# Substitutions in a minibinder against a BlaI/MecI/CopY family regulator

The target is a bacterial transcriptional regulator of the BlaI/MecI/CopY family.

Target sequence: MARPEIRLHEGELNVMELLWANKVLAARDISKIIKEYIGWEKNTTYTVIKRLIDKGAIKREDPGFLCRAAISKRTVQNIETKALLDKLYNGSLSTFLADYLKNQDLNRAEILELERILSEQRF

Starting binder sequence: SSEEVEEIERYIEEALRDGMSVEDLIRDLYELSEMFFEDFRETGDPKSYRFAAVTEYKAVKLARR

This is the structural model for those sequences.
């Protein structure tokens, strides 16, 4: 399966979060939930779903216009992180971490958690 | 209303910006129009019918270029 450079804006992420949490939903059910919690009219939700299908992020299944996420949340996280690193830090995670951590006031618990995460990595 | 037209025009602009060819966009718009029309058939919502009509009109206009 190809992983095109699928970039999602905030509105598209609202729909994807629903599918990542619910596995599969009919388009009308997505619209109902989105209206209740975000306030979009049905037409807006349908155009967003169509764009996500066109991008390959949603797979449509018939009958019933069922929608299933075709790309994982982890994959989107990795794509967006890499794009950020490439754009602002020349693709360097260490440069990003050094700069970001220098500008943050990390508490002791946060530092210990970072150390735990790093110690668990395979070298 | 202008709401329907503006939303479909924004959709078209986004598709073109993402690199969709005009030929693919025409097909895509017919598919989106069918989506709105099926909703109208299920619910009777006249707003869905208007979206279907505007979307189809845009597809026809693009195909005439």
């Amino acid at each position: 399966m190809a992983r095109p450079e699928i970039r999602l804006h905030e509105g598209e992420l609202n729909v994807m979060e629903l599918l990542w949490a619910n596995k599969v939903l009919a388009a009308r059910d997505i619209s109902k939930i989105i209206k209740e919690y975000i306030g979009w009219e049905k037409n807006t939700t349908y155009t967003v779903i169509k764009r996500l299908i066109d991008k390959g992020a949603i797979k449509r299944e018939d009958p019933g216009f069922l929608c299933r996420a075709a790309i994982s949340k982890r994959t989107v996280q990795n794509i967006e992180t890499k794009a950020l690193l490439d754009k602002l830090y020349n693709g360097s995670l260490s440069t990003f971490l050094a700069d970001y951590l220098k500008n943050q006031d990390l508490n002791r618990a946060e530092i210990l958690e970072l150390e735990r995460i790093l110690s668990e990595q395979r070298f | 209303s202008s709401e329907e037209v503006e939303e479909i025009e924004r959709y078209i602009e986004e598709a073109l910006r993402d690199g969709m060819s005009v030929e693919d966009l025409i097909r895509d718009l017919y598919e989106l129009s069918e989506m709105f029309f099926e909703d109208f058939r299920e619910t009777g919502d006249p707003k869905s019918y208007r979206f279907a009509a505007v979307t189809e009109y845009k597809a026809v206009k693009l195909a005439r270029r």

All structures and binding effects described here are predicted by computation, and none has been measured.

1. Binder Met20 to Glu weakens predicted binding relative to the starting design. This loop methionine rests against target Asp54, so glutamate puts one negative charge beside another, and repulsion is the likely cost. The salt bridge from binder Asp18 to target Arg51 also disappears. The starting sequence remains the working design.

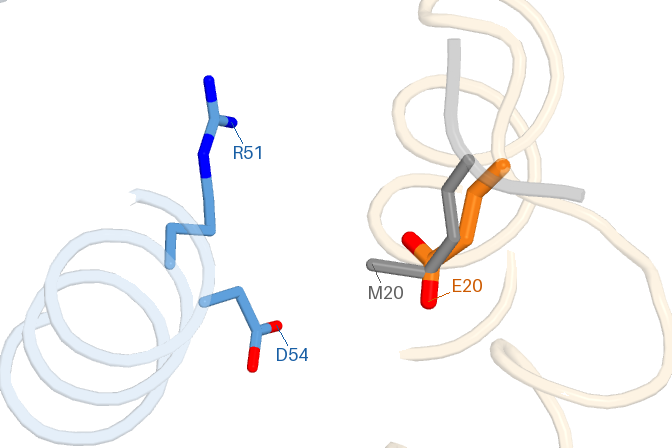
Binder Met20 to Glu, with the old side chain in gray, the new one in orange, and target Arg51 and Asp54 in blue. Throughout, dashed lines are the polar contacts of just the one model drawn; the text counts only contacts that most of the models share.

2. Together, Glu7 to Ser and Met20 to Thr are predicted to be neutral. In the binder's first helix, Glu7 hydrogen bonds to target Asn43, Thr44 and Thr47, whereas the shorter serine reaches only Asn43. Threonine gives up the loop's contact with target Asp54, and binder Met35 gains one with target Lys50. Either the lost contacts matter little or the effects offset each other. Neither substitution is kept.

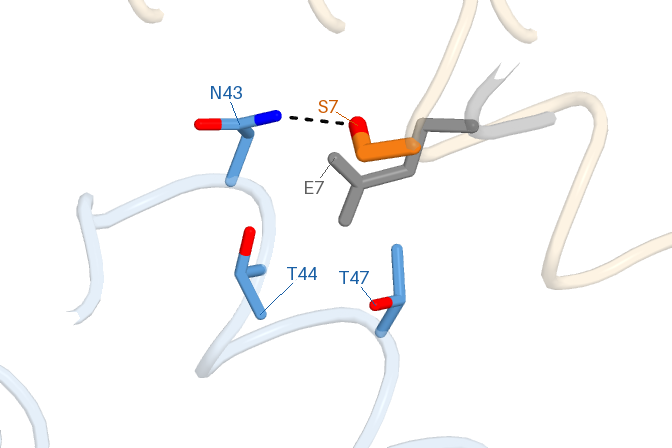
Binder Glu7 to Ser, with target Asn43, Thr44 and Thr47.

3. The mutant combining Glu7 to Pro and Asp28 to Phe outperforms the working design in silico. Proline replaces the glutamate's hydrogen bonds with packing against target Asn43 and Thr44. In the binder's second helix, Asp28 pairs with target Lys50 but lies near the like-charged Asp54; phenylalanine instead lies against target Thr47, Lys50 and Arg51. Added nonpolar contact and reduced repulsion may outweigh the lost polar bonds, though neither substitution can be credited alone. Both are carried forward.

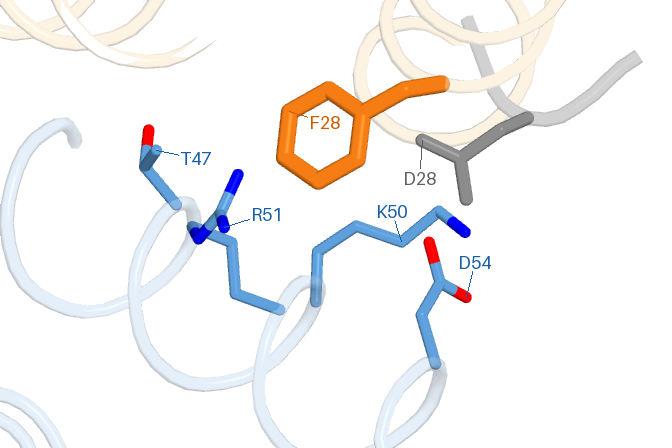
Binder Asp28 to Phe, with target Thr47, Lys50, Arg51 and Asp54.

4. Phe51 to Leu leaves predicted affinity about the same. From the binder's third helix, either side chain touches target Asn43, which suggests that this contact does not require an aromatic ring. The working design keeps Phe51.

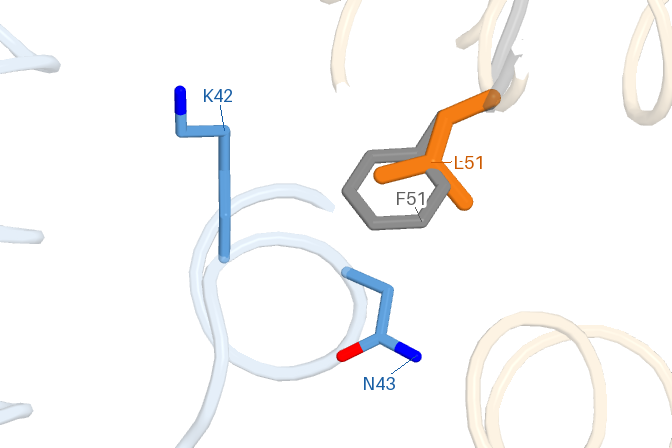
Binder Phe51 to Leu, with target Lys42 and Asn43.

5. With Glu3 to Lys and Met35 to Leu, predicted affinity falls. Binder position 3, in the first helix, loses a backbone hydrogen bond to target Asn43. In the second helix, Met35 spreads across target Tyr46, Ile49, Lys50 and Phe65, while leucine retains only Lys50 and Phe65. A branched side chain may follow this surface less well than flexible methionine, but either substitution could be responsible. Both are discarded.

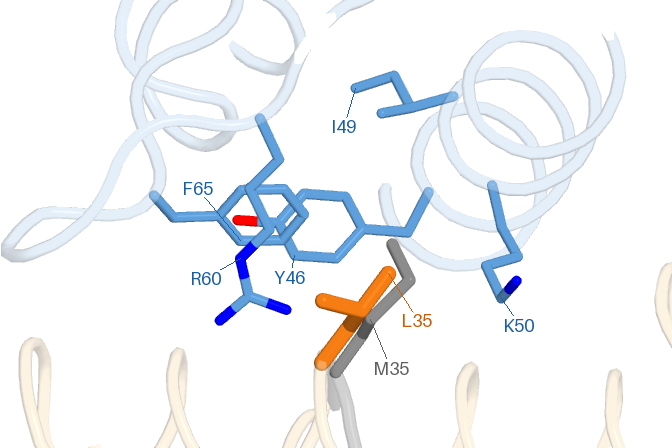
Binder Met35 to Leu, with target Tyr46, Ile49, Lys50, Arg60 and Phe65.

6. Tyr11 to Glu is predicted to be deleterious. This first-helix position still touches target Thr47 and Arg51 and even gains a salt bridge to the arginine, while binder Pro7 loses contact with target Thr44. The new charge pair apparently cannot make up for the broad surface of an aromatic ring. The working design is unchanged.

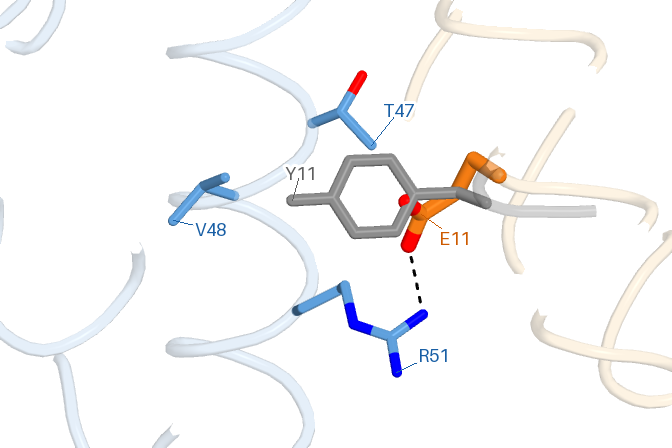
Binder Tyr11 to Glu, with target Thr47, Val48 and Arg51.

7. Pro7 to Leu raises predicted affinity. Both residues sit against target Asn43 and Thr44, but leucine may fill the space better, and it generally suits a helix better than proline. Elsewhere, binder Asp18 gains a hydrogen bond to target His9 and a salt bridge to Arg51, although some contacts lapse, including that of binder Leu32 with target Tyr46. Leu7 joins the working design.

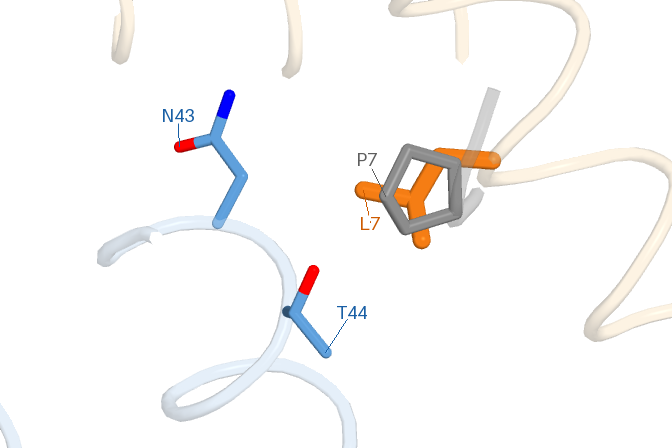
Binder Pro7 to Leu, with target Asn43 and Thr44.

8. For Lys47 to Glu, the predicted effect is strongly negative. The lysine, in the binder's third helix, only grazes target Glu41 and Asn43, and glutamate makes no lasting contact. Reversing the charge near Glu41 may be unfavorable. Binder Leu7 also loses target Thr44, and binder Asp18 loses target His9 and Arg51, but the local contacts hardly explain so large an effect. Lys47 stays.

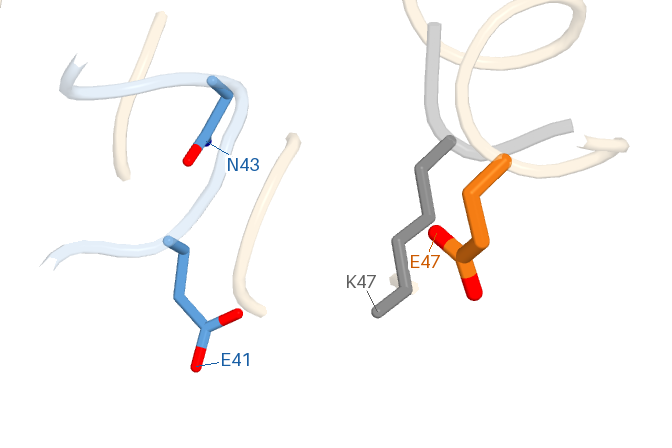
Binder Lys47 to Glu, with target Glu41 and Asn43.

9. Met20 to Gln makes predicted binding much weaker. The loop methionine now only brushes target Arg51, and glutamine has no consistent partner. Binder Leu7 and Asp18 lose the same contacts as in the previous mutant, while binder Asp39 gains contact with target Tyr46. A shift of the first helix is possible, but the cause is uncertain. The substitution is rejected.

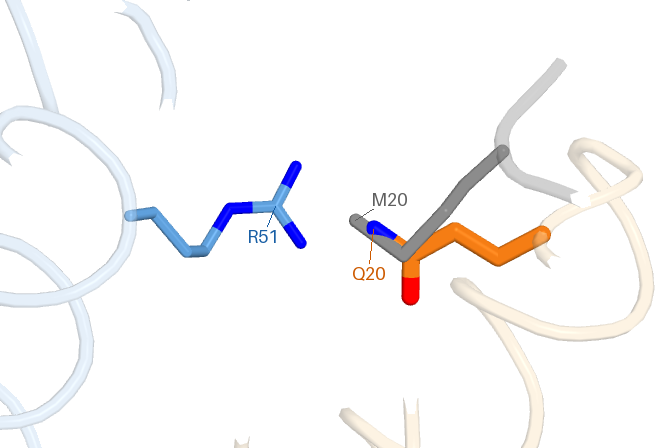
Binder Met20 to Gln, with target Arg51.

10. The Leu7 to Tyr mutant underperforms in silico by a wide margin. Leucine touches both target Asn43 and Thr44, whereas tyrosine keeps only Thr44, and binder Asp18 again parts from target His9 and Arg51. The ring is plausibly too bulky for a site that accommodates proline and leucine. Leu7 is retained.

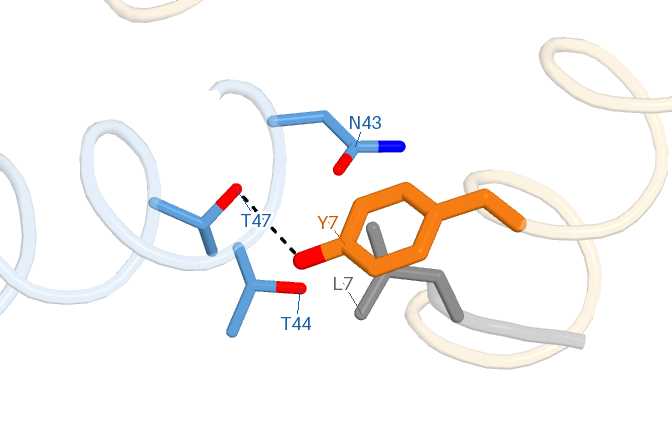
Binder Leu7 to Tyr, with target Asn43, Thr44 and Thr47.

11. Phe28 to Tyr lowers predicted affinity. In the working design, phenylalanine lies against target Lys50, Arg51 and Asp54, but tyrosine contacts only Asp54. The added hydroxyl may push the ring off the hydrocarbon stems of the lysine and arginine. The mutant is set aside.

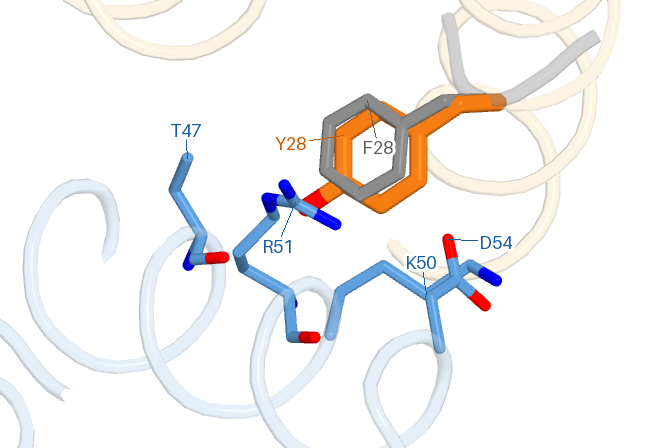
Binder Phe28 to Tyr, with target Thr47, Lys50, Arg51 and Asp54.

12. Phe28 to Leu has a negative predicted effect. Leucine likewise keeps only target Asp54, and binder Asp18 loses its hydrogen bond to target His9. Hydrophobicity alone thus seems insufficient here: the reach and flat face of an unsubstituted ring appear to suit target Lys50 and Arg51. Phe28 stays.

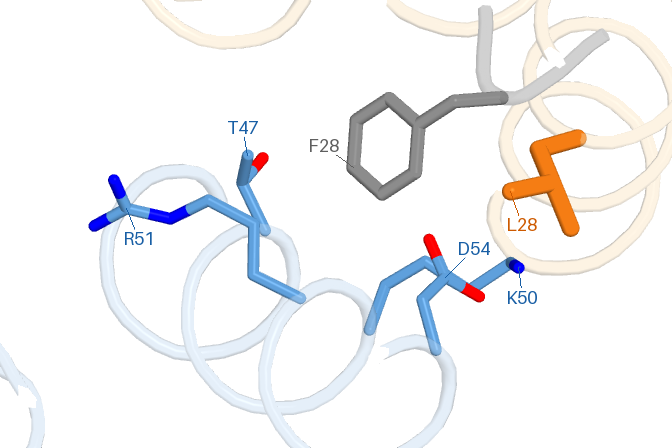
Binder Phe28 to Leu, with target Thr47, Lys50, Arg51 and Asp54.

13. Asp45 to Arg is predicted to be highly deleterious. The aspartate, in the loop between the binder's second and third helices, forms a salt bridge with target Lys42. Arginine would turn that attraction into repulsion, a likely explanation, although the mutant cannot be placed reliably on the target and its contacts are unknown. Asp45 is kept.

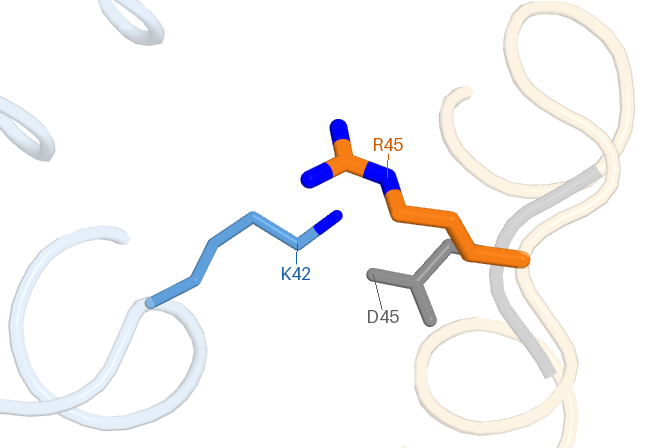
Binder Asp45 to Arg near target Lys42, with the mutant overlaid on the working design's pose.

14. With Tyr11 to Phe, predicted binding is stronger. Tyrosine contacts target Thr47 and Arg51; without the hydroxyl, the ring settles against Thr47 and Val48. The methyl groups of these residues probably favor a wholly nonpolar partner. The gain comes despite a lost contact between binder Phe28 and target Asp54, and Phe11 enters the working design.

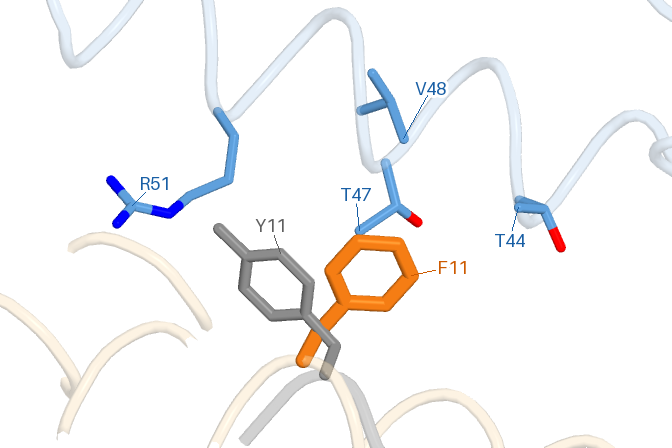
Binder Tyr11 to Phe, with target Thr44, Thr47, Val48 and Arg51.

15. When Arg27 to Lys is paired with Asp45 to Gln, predicted affinity falls sharply. No dependable model of the complex emerges. Binder Arg27, in the second helix, has no regular target contact and its replacement conserves charge, whereas neutral glutamine cannot preserve the salt bridge to target Lys42. Position 45 is therefore the likelier cause, though this mutant does not isolate it. Neither change is adopted.

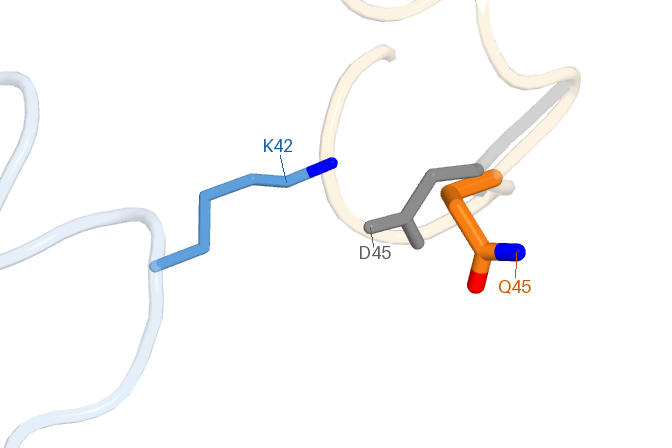
Binder Asp45 to Gln near target Lys42, with the mutant overlaid on the working design's pose.

16. Glu31 to Met greatly weakens predicted binding. This second-helix glutamate pairs with target Lys50 while lying close to target Asp54. Methionine would remove both the attraction and the repulsion, so the result suggests that the salt bridge matters more. The mutant's placement is too uncertain to reveal new contacts, and Glu31 remains.

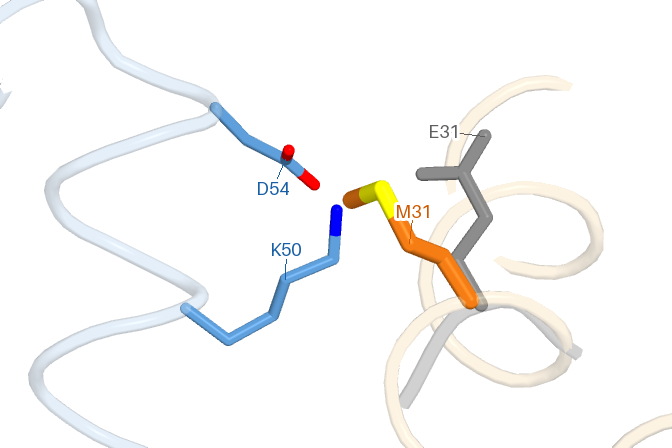
Binder Glu31 to Met near target Lys50 and Asp54, with the mutant overlaid on the working design's pose.

17. Ala15 to Gly is predicted to be neutral. Either residue makes only glancing contact with target Arg51 from the first helix, so the alanine methyl group seems to add little to the interface. The working design keeps Ala15.

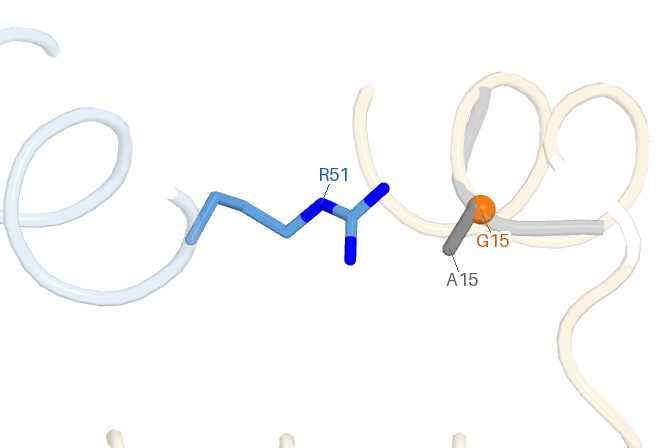
Binder Ala15 to Gly, with target Arg51.

18. The mutant carrying Phe11 to Tyr and Glu14 to Ser underperforms in silico. Tyrosine leaves target Val48 for Arg51, to which it hydrogen bonds. A helical turn away, serine removes the glutamate's unfavorable approach to target Glu12 but also its packing against target His9. Binder Asp18 loses a salt bridge to target Lys55 as well. The result agrees with the preference for phenylalanine in mutant 14, leaving the serine's share unclear. Both substitutions are dropped.

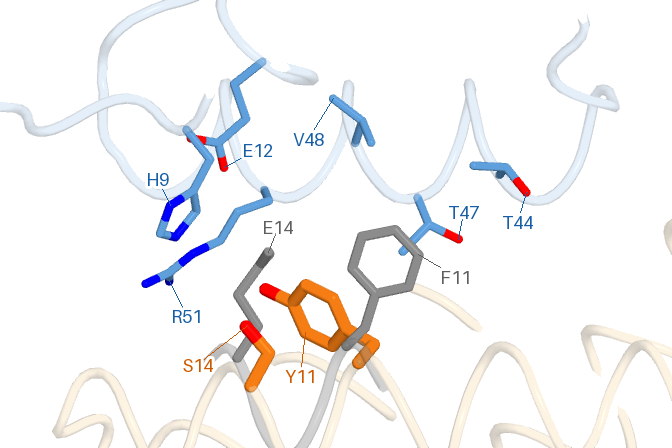
Binder Phe11 to Tyr and Glu14 to Ser, with target His9, Glu12, Thr47, Val48 and Arg51.

19. Met20 to Gln, now made alongside Phe11, leaves predicted affinity essentially unchanged. The faint loop contact with target Arg51 disappears, as do the salt bridges from binder Asp18 to target Arg51 and Lys55. Possibly in compensation, binder Phe11 gains contact with target Arg51, and binder Glu14 no longer lies near target Glu12. The contrast with mutant 9 suggests that this substitution's effect depends on the surrounding sequence. Met20 is retained.

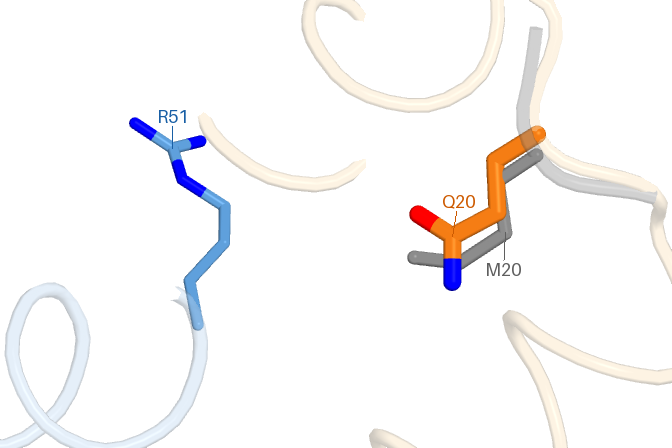
Binder Met20 to Gln, with target Arg51.

The best design overall is mutant 14, whose predicted binding is much stronger than that of the starting design. Its net substitutions are Glu7 to Leu, Tyr11 to Phe and Asp28 to Phe.

Final binder sequence: SSEEVELIERFIEEALRDGMSVEDLIRFLYELSEMFFEDFRETGDPKSYRFAAVTEYKAVKLARR

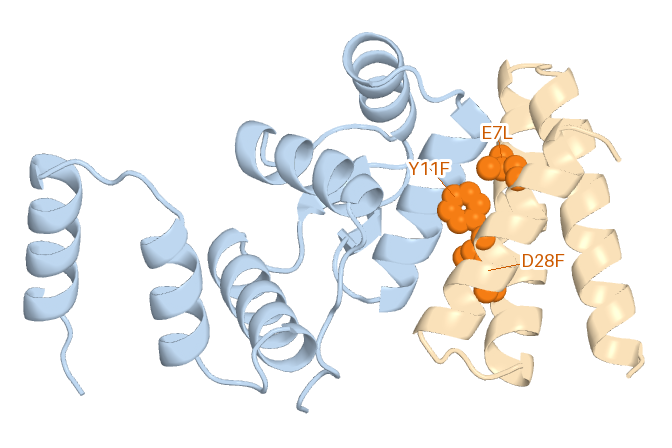
The final complex, with the target in pale blue, the binder in pale orange, and side chains that differ from the start as orange spheres.

The predictions favor a binder that covers the target helix from Asn43 to Arg51 with well-fitted nonpolar side chains. Binder position 7 prefers leucine against target Asn43 and Thr44, position 11 phenylalanine against target Thr47 and Val48, and position 28 phenylalanine against target Lys50 and Arg51. Binder Leu32, Met35 and Phe36 extend this surface toward target Tyr46 and Phe65, although none is tested alone. Binder position 51 accepts leucine or phenylalanine, and position 15 alanine or glycine.

Around this core, the predictions favor acidic side chains facing the target's lysines, especially binder Glu31 opposite target Lys50 and binder Asp45 opposite target Lys42. The salt bridges of binder Asp18 appear more dispensable. Changes to avoid in the binder are tyrosine at 7, 11 or 28, leucine at 28, glutamate at 11, 20 or 47, and loss of the negative charge at 31 or 45.